# Shaping a nanobody against SoxZ

The target is a SoxZ domain-containing sulphur oxidation protein from Alphaproteobacteria.

Target sequence: MSTPRIRLPESASEGEEIEIRTLLTHPMITGVSSDDPRDMLTRFEARMNGETVFAYDFANGSAANPTFIFFVRAAAPGEFSFTWTHEDGQSVSAEESVRIS

Starting nanobody: QVQLQESGGGLVQAGESLRLSCAASGGTSSFYLMGWFRQAPGKEREFVASINWRVGAIYAMDFVKGRFTISRDNSKNTLYLQMNSLKPEDTAVYYCAAQRNLGSVNTASWWQYWGQGTQVTVSS

Folding the sequences together gives this model.
Amino acid sequence: MSTPRIRLPESASEGEEIEIRTLLTHPMITGVSSDDPRDMLTRFEARMNGETVFAYDFANGSAANPTFIFFVRAAAPGEFSFTWTHEDGQSVSAEESVRIS
Amino acid sequence: QVQLQESGGGLVQAGESLRLSCAASGGTSSFYLMGWFRQAPGKEREFVASINWRVGAIYAMDFVKGRFTISRDNSKNTLYLQMNSLKPEDTAVYYCAAQRNLGSVNTASWWQYWGQGTQVTVSS
Repeated sequence: MSTPRIRLPESASEGEEIEIRTLLTHPMITGVSSDDPRDMLTRFEARMNGETVFAYDFANGSAANPTFIFFVRAAAPGEFSFTWTHEDGQSVSAEESVRIS
Repeated sequence: QVQLQESGGGLVQAGESLRLSCAASGGTSSFYLMGWFRQAPGKEREFVASINWRVGAIYAMDFVKGRFTISRDNSKNTLYLQMNSLKPEDTAVYYCAAQRNLGSVNTASWWQYWGQGTQVTVSS
């Protein structure tokens, strides 16, 4: 199980637009064009302070090693969580904090 | 009654720019997301970019990243798509859309409100 890579600023002003970059190493194997067993994520979700700020549903055409770059207006307390859900119901998560001033 | 009205489409040459507008009315304060989809002839409707109407988060698909910029004018309830460095493969009907209940950005069935579309044609 790979550790997600998250890039976001250490700190931000309240209301400042910040860039968030995420990467999860994952093969995204559909099983349609090869003998390899199907191994697909279904959803990525980012939350700030418990509220979903970005979500994406994966499909058969989704590339391996999914990467997202998105922007969020920062708000205190600045607690972020990121979740990738697999078709089998398991998930990988990461948590990050941004110091909000 | 929610209404979304696109404008700004047209015929342009490759490399040129267009700015699409979407005027929204009828309860826009309750939107979670607004965004743009496009549909080329013979293809499925495809998510392009979104802005979270509550927290300002934006996202654009890789195939337009760096070329298209989504933005809003809160005072006019207007959503924009600035489209630079246009390519023939960008030719499509572009639809403005909105979600009241946050689902995902790219699954069209989560988007409850749709404009009628505006045609963008990019010639080589």

Residues are numbered sequentially along each chain, without an antibody numbering scheme. Every structure and binding verdict here comes from computation rather than experiment.

The starting binder lies across the target's strands. In CDR2, its Val55 and Ala57 rest on target Val53, Ile58 pairs backbones with target Phe71, and Tyr59 meets target Phe54, Tyr56, Phe68 and Phe70. CDR3 runs along target Thr52 to Asp57. Each variant is made from the running best, initially this design.

## Glycine in place of Val55

Problem: Is this variant predicted to bind more strongly?

Solution: No, it is predicted to be weaker. Binder Val55 rests against target Val53, and the variant has no reliable pose. Removing the side chain probably costs that hydrophobic contact and loosens the loop.

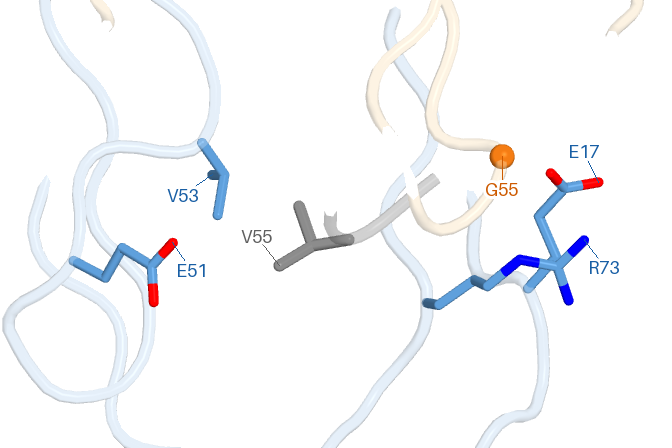
Glycine in place of Val55, overlaid on the earlier pose near target Glu51 and Val53, with the old side chain gray, the new orange and target residues blue. Dashes in these pictures mark polar contacts in a single prediction; some don't hold up in repeat predictions, and the text doesn't count them.

## Lysine in place of Leu102, glycine in place of Asn106

Problem: Would these substitutions hurt binding?

Solution: Yes, they are predicted to hurt badly. Binder Leu102 touches target Thr52, while Asn106 lies against target Tyr56 and Asp57, hydrogen-bonding to the latter's backbone. No dependable pose remains, and either substitution could be responsible.

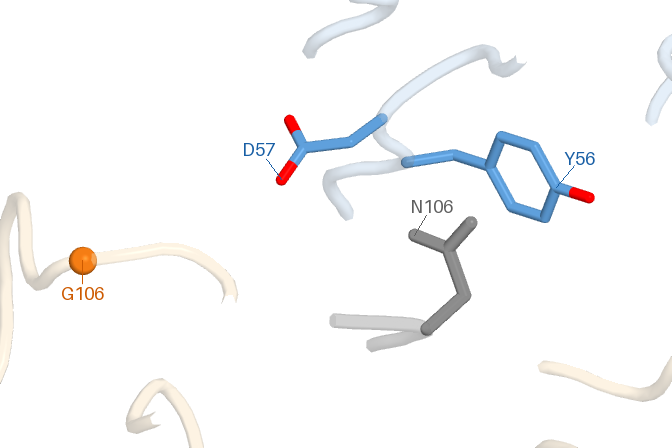
Glycine in place of Asn106, overlaid on the earlier pose by target Tyr56 and Asp57.

## Threonine in place of Val105

Problem: Does this substitution improve affinity?

Solution: No, predicted affinity drops sharply. Binder Val105 leans on target Phe54 and pairs backbones with target Ala55. Threonine is similarly shaped, yet leaves the pose uncertain, suggesting that a hydroxyl suits this nonpolar spot poorly.

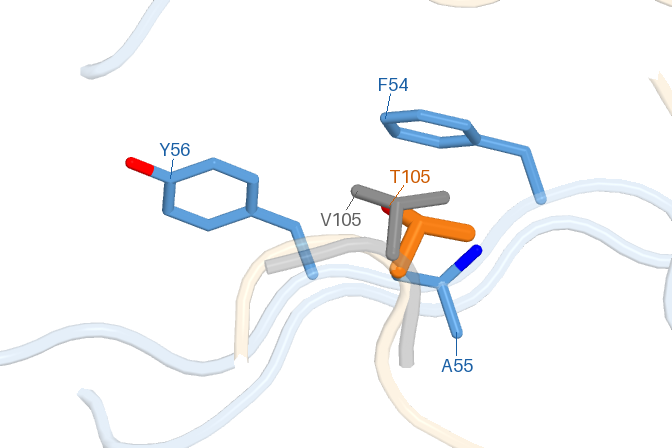
Threonine in place of Val105, overlaid on the earlier pose by target Phe54 and Ala55.

## Leucine in place of Val55, arginine in place of Tyr59

Problem: Does this variant bind better or worse than the running best?

Solution: Far worse, by prediction, with no trustworthy pose. Trading binder Tyr59's ring for a charge amid the target's aromatics is a plausible cause, but leucine could also disturb the contact with target Val53.

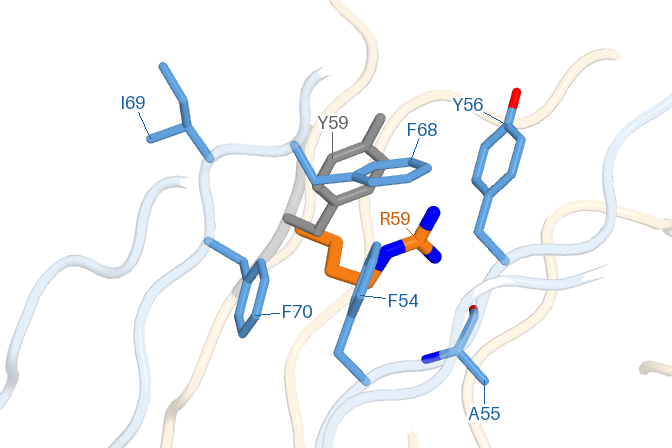
Arginine in place of Tyr59, overlaid on the earlier pose among target Phe54, Tyr56, Phe68 and Phe70.

## Arginine in place of Gly103

Problem: Is this a gain-of-affinity substitution?

Solution: Yes, computed affinity improves greatly, making this the running best. Binder Gly103 only grazes target Arg43 and Ala55. Arg103 hydrogen-bonds to Arg43 through its backbone, and binder Leu102 gains contact with target Val53. The new side chain has no evident partner, so it may act by shaping the loop.

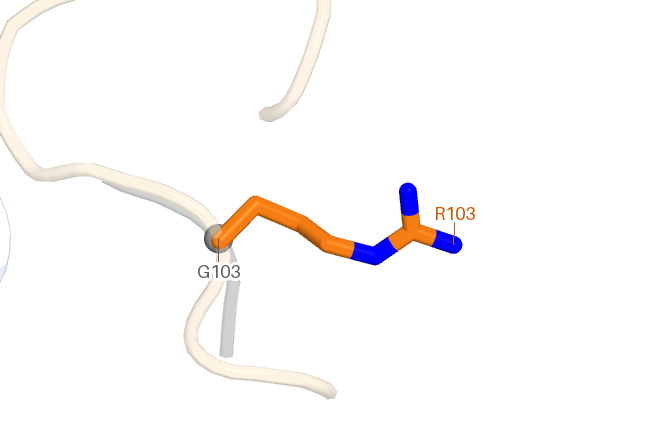
Arginine in place of Gly103, with no target residue close enough to draw.

## Tyrosine in place of Arg103

Problem: Is this variant a stronger binder?

Solution: No, it is predicted to be much weaker. Binder Tyr103 keeps the backbone hydrogen bond to target Arg43, so the contacts do not explain the loss.

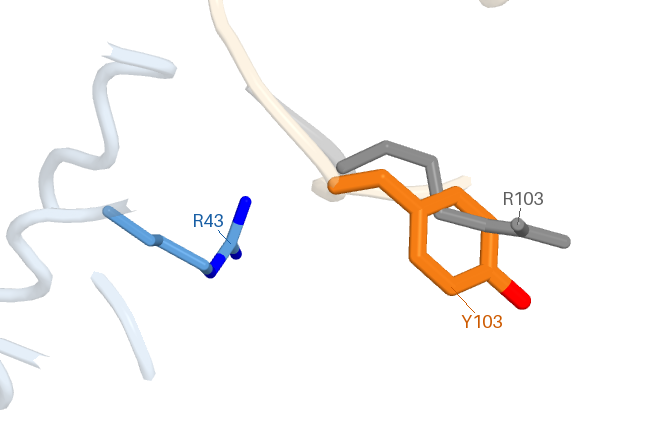
Tyrosine in place of Arg103, beside target Arg43.

## Methionine in place of Ala57, histidine in place of Asn106

Problem: Would this pair weaken the binder's hold?

Solution: Yes, severely in the prediction, and no pose is credible. Binder Ala57 nestles against target Val53 and Val72, where methionine may be too long. Histidine could equally upset Asn106's hydrogen bond to the target Asp57 backbone.

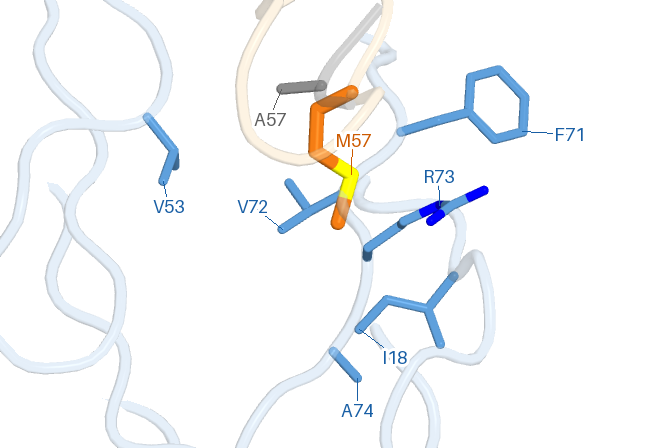
Methionine in place of Ala57, overlaid on the earlier pose near target Val53 and Val72.

## Glutamate in place of Tyr59

Problem: Can this substitution be expected to raise affinity?

Solution: No, expected affinity falls steeply, and the pose becomes unreliable. This isolates binder position 59: the target's aromatic patch probably favors a ring over a carboxylate, which is costly to bury.

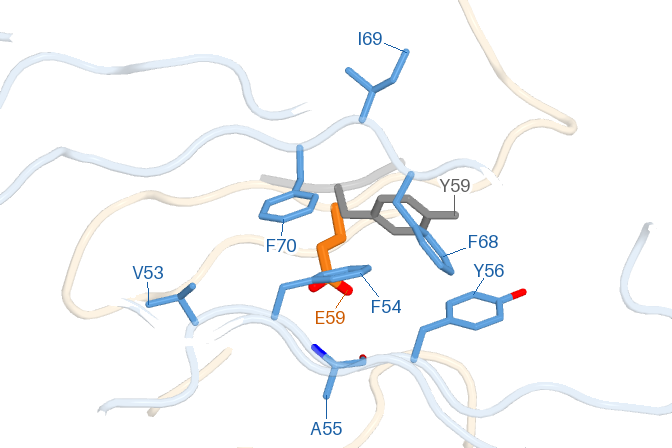
Glutamate in place of Tyr59, overlaid on the earlier pose among target Phe54, Tyr56, Phe68 and Phe70.

## Proline in place of Val55, histidine in place of Ser104

Problem: Should this variant bind better or worse than the running best?

Solution: Much worse, as modelled, with no settled pose. Proline may distort the loop over target Val53, while histidine removes the small hydroxyl that binder Ser104 offers target Asp57. Their effects cannot be separated.

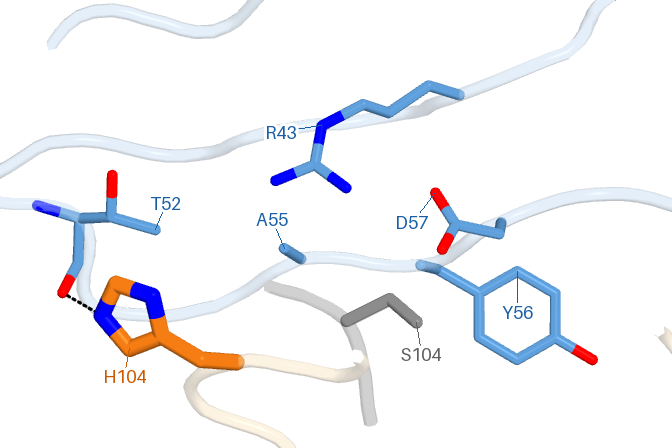
Histidine in place of Ser104, near target Tyr56 and Asp57.

## Phenylalanine in place of Asn52

Problem: Does this substitution bring a gain in affinity?

Solution: No, it greatly reduces predicted affinity. Binder Asn52 just brushes target Thr52 and Val53, but phenylalanine yields no convincing pose. Light contact need not mean room for a ring.

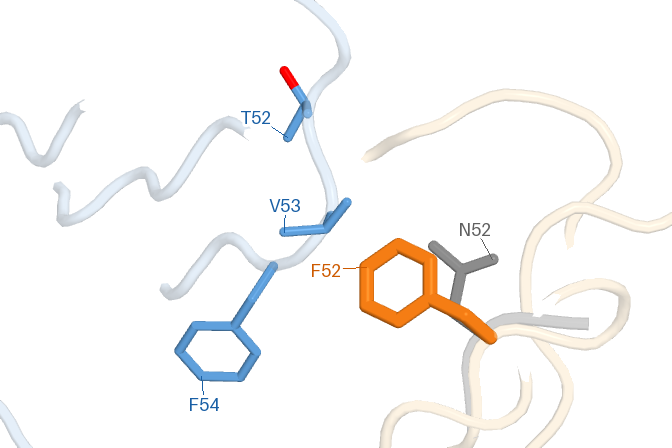
Phenylalanine in place of Asn52, overlaid on the earlier pose by target Thr52 and Val53.

## Tryptophan in place of Tyr59, proline in place of Ser104

Problem: Does this pair make a stronger binder?

Solution: No, the predicted binder is far weaker and cannot be placed reliably. Tryptophan may overfill the target's aromatic patch, or proline, lacking serine's hydroxyl, may forfeit the bond to target Asp57.

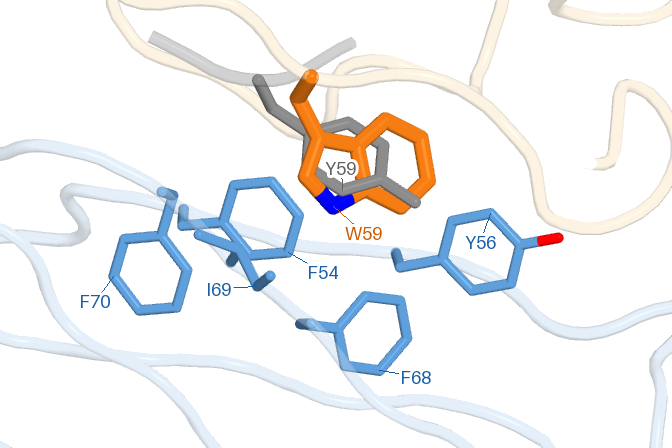
Tryptophan in place of Tyr59, among target Phe54, Tyr56, Phe68 and Phe70.

## Arginine in place of Ile58

Problem: Would this substitution hurt binding?

Solution: No, it is predicted to help, and it joins Arg103 in the running best. Binder Arg58 keeps isoleucine's backbone pairing with target Phe71, lies against that residue and forms a salt bridge with target Glu17. A long chain with a positive tip seems to suit both neighbors. Binder Tyr32 also gains a hydrogen bond to the target Thr52 backbone, and Leu102 reaches target Phe54.

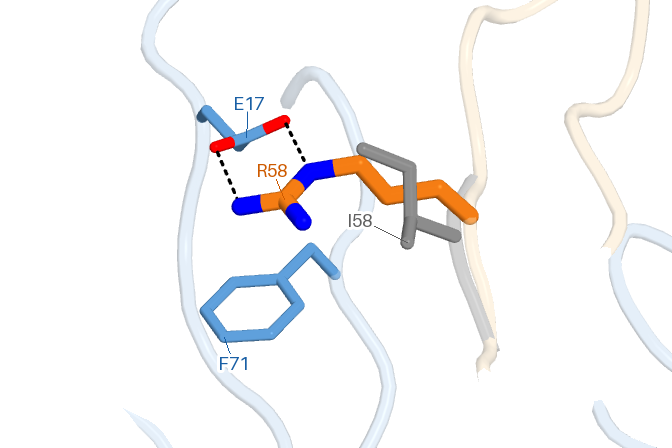
Arginine in place of Ile58, beside target Glu17 and Phe71.

## Threonine in place of Arg58

Problem: Does affinity improve with this substitution?

Solution: No, computed affinity drops heavily, leaving the pose in doubt. Threonine on the binder is short and neutral, so it cannot reproduce the salt bridge to target Glu17 and probably covers less of target Phe71.

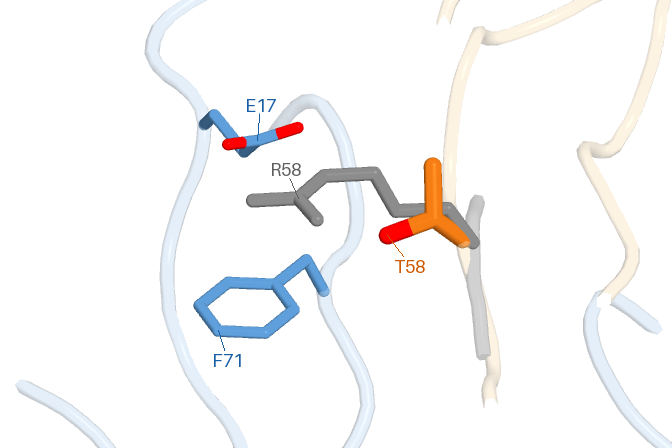
Threonine in place of Arg58, overlaid on the earlier pose by target Glu17 and Phe71.

## Isoleucine in place of Gly56

Problem: Is binding better or worse than in the running best?

Solution: Predicted binding is far worse, without a dependable pose. Binder Gly56 skims target Phe71 and Arg73. Isoleucine branches right beside the backbone, which may strain this part of the loop.

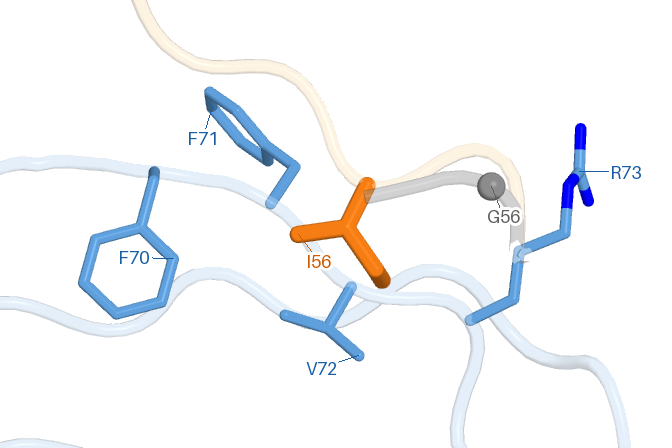
Isoleucine in place of Gly56, overlaid on the earlier pose near target Phe71 and Arg73.

## Asparagine in place of Leu102

Problem: Is this a gain-of-affinity substitution?

Solution: Yes, predicted affinity improves, and the running best now includes it. Binder Leu102 touches target Thr52, Phe54 and Ala55. Asparagine keeps only Thr52 but hydrogen-bonds to its backbone, suggesting that a polar partner suits this strand. Binder Ser104 now touches Ala55 and bonds to target Arg43, while binder Tyr32 and Arg103 lose their hydrogen bonds.

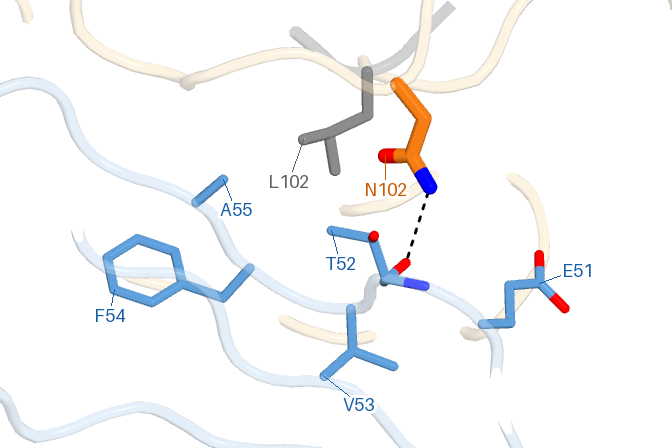
Asparagine in place of Leu102, near target Thr52, Phe54 and Ala55.

## Tryptophan in place of Val105

Problem: Is this variant a stronger binder?

Solution: No, it is predicted to be weaker. Binder Trp105 keeps the backbone pairing and spreads across target Val53, Phe54 and Ala55. Although binder Arg103 regains its bond, Ser104 loses its contacts with target Arg43, Ala55 and Tyr56, so the bulk apparently displaces a neighbor.

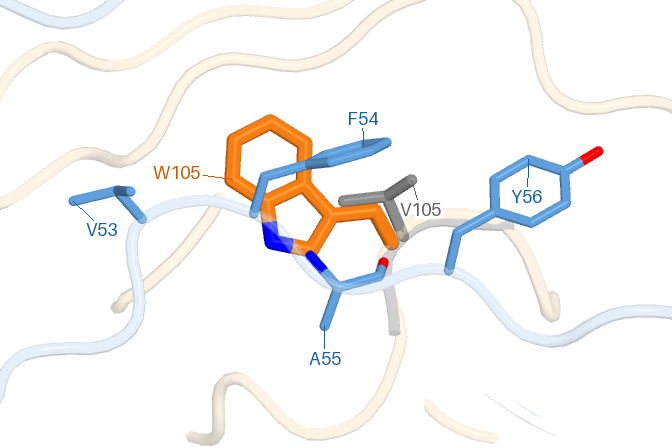
Tryptophan in place of Val105, by target Val53, Phe54 and Ala55.

## Tryptophan in place of Arg58, isoleucine in place of Val105

Problem: Would these substitutions hurt binding?

Solution: Yes, they are predicted to hurt. Both backbone pairings survive, but binder Trp58 offers target Glu17 a hydrogen bond instead of a salt bridge. Binder Ile105 reaches target Tyr56, while binder Tyr59 loses that contact and Ser104 leaves target Ala55. Lost charge or crowding could be responsible.

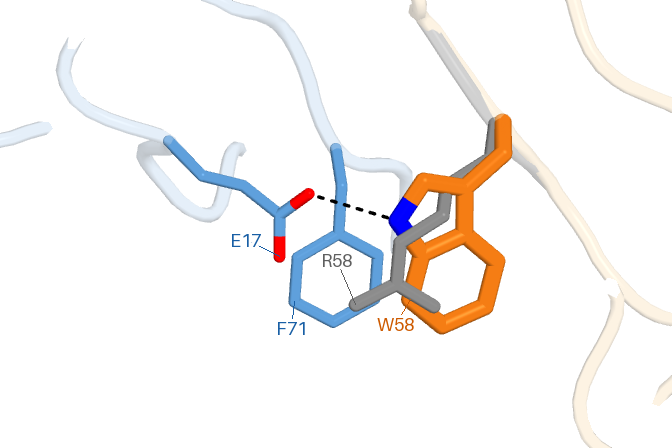
Tryptophan in place of Arg58, beside target Glu17 and Phe71.

## Leucine in place of Trp53, tyrosine in place of Gly56

Problem: Does this pair improve affinity?

Solution: Yes, computed affinity improves, and both are kept. Binder Tyr56 lies against target Arg73 and pairs backbones with it, where glycine hardly touched. Unlike isoleucine, tyrosine offers a flat ring and no branch beside the backbone, which may explain the fit. Binder position 53 makes no steady contact either way, but leucine could contribute indirectly.

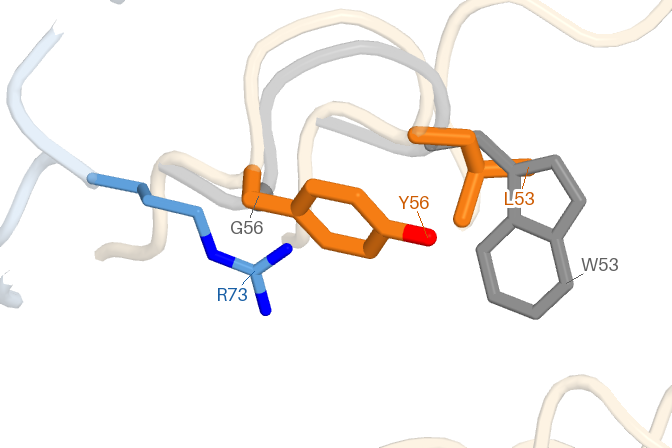
Tyrosine in place of Gly56 and leucine in place of Trp53, with target Arg73 drawn.

## What this target wants

The last variant is the overall best, predicted to bind far better than the start, with a confidently modelled interface. It carries Leu53, Tyr56, Arg58, Asn102 and Arg103.

Final sequence: QVQLQESGGGLVQAGESLRLSCAASGGTSSFYLMGWFRQAPGKEREFVASINLRVYARYAMDFVKGRFTISRDNSKNTLYLQMNSLKPEDTAVYYCAAQRNNRSVNTASWWQYWGQGTQVTVSS

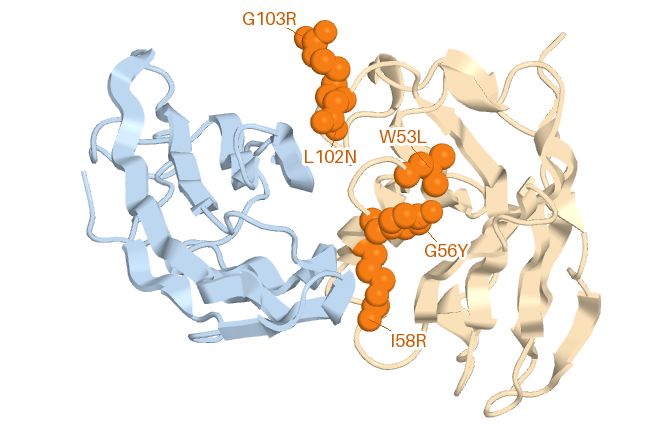
The final complex, with the target pale blue, the binder pale orange and side chains that differ from the start as orange spheres.

In CDR2, the predictions favor backbone pairing with target Phe71 and Arg73, a long positive side chain at binder 58 for target Glu17, and tyrosine at binder 59 on the aromatic patch. Compact nonpolar residues at binder 55 and 57 cover target Val53. Tyrosine at binder 56 is favored, though tested only alongside Leu53.

In CDR3, they favor asparagine at 102 for the target Thr52 backbone, arginine at 103 for reasons the contacts leave unclear, and valine at 105 against target Phe54. Binder Ser104, Asn106 and Thr107 supply small polar partners for target Asp57, though none is tested alone.

The predictions argue against glycine at binder 55, isoleucine at 56, threonine at 58, negative charge at 59, phenylalanine at 52, tyrosine at 103, and either polarity or bulk at 105.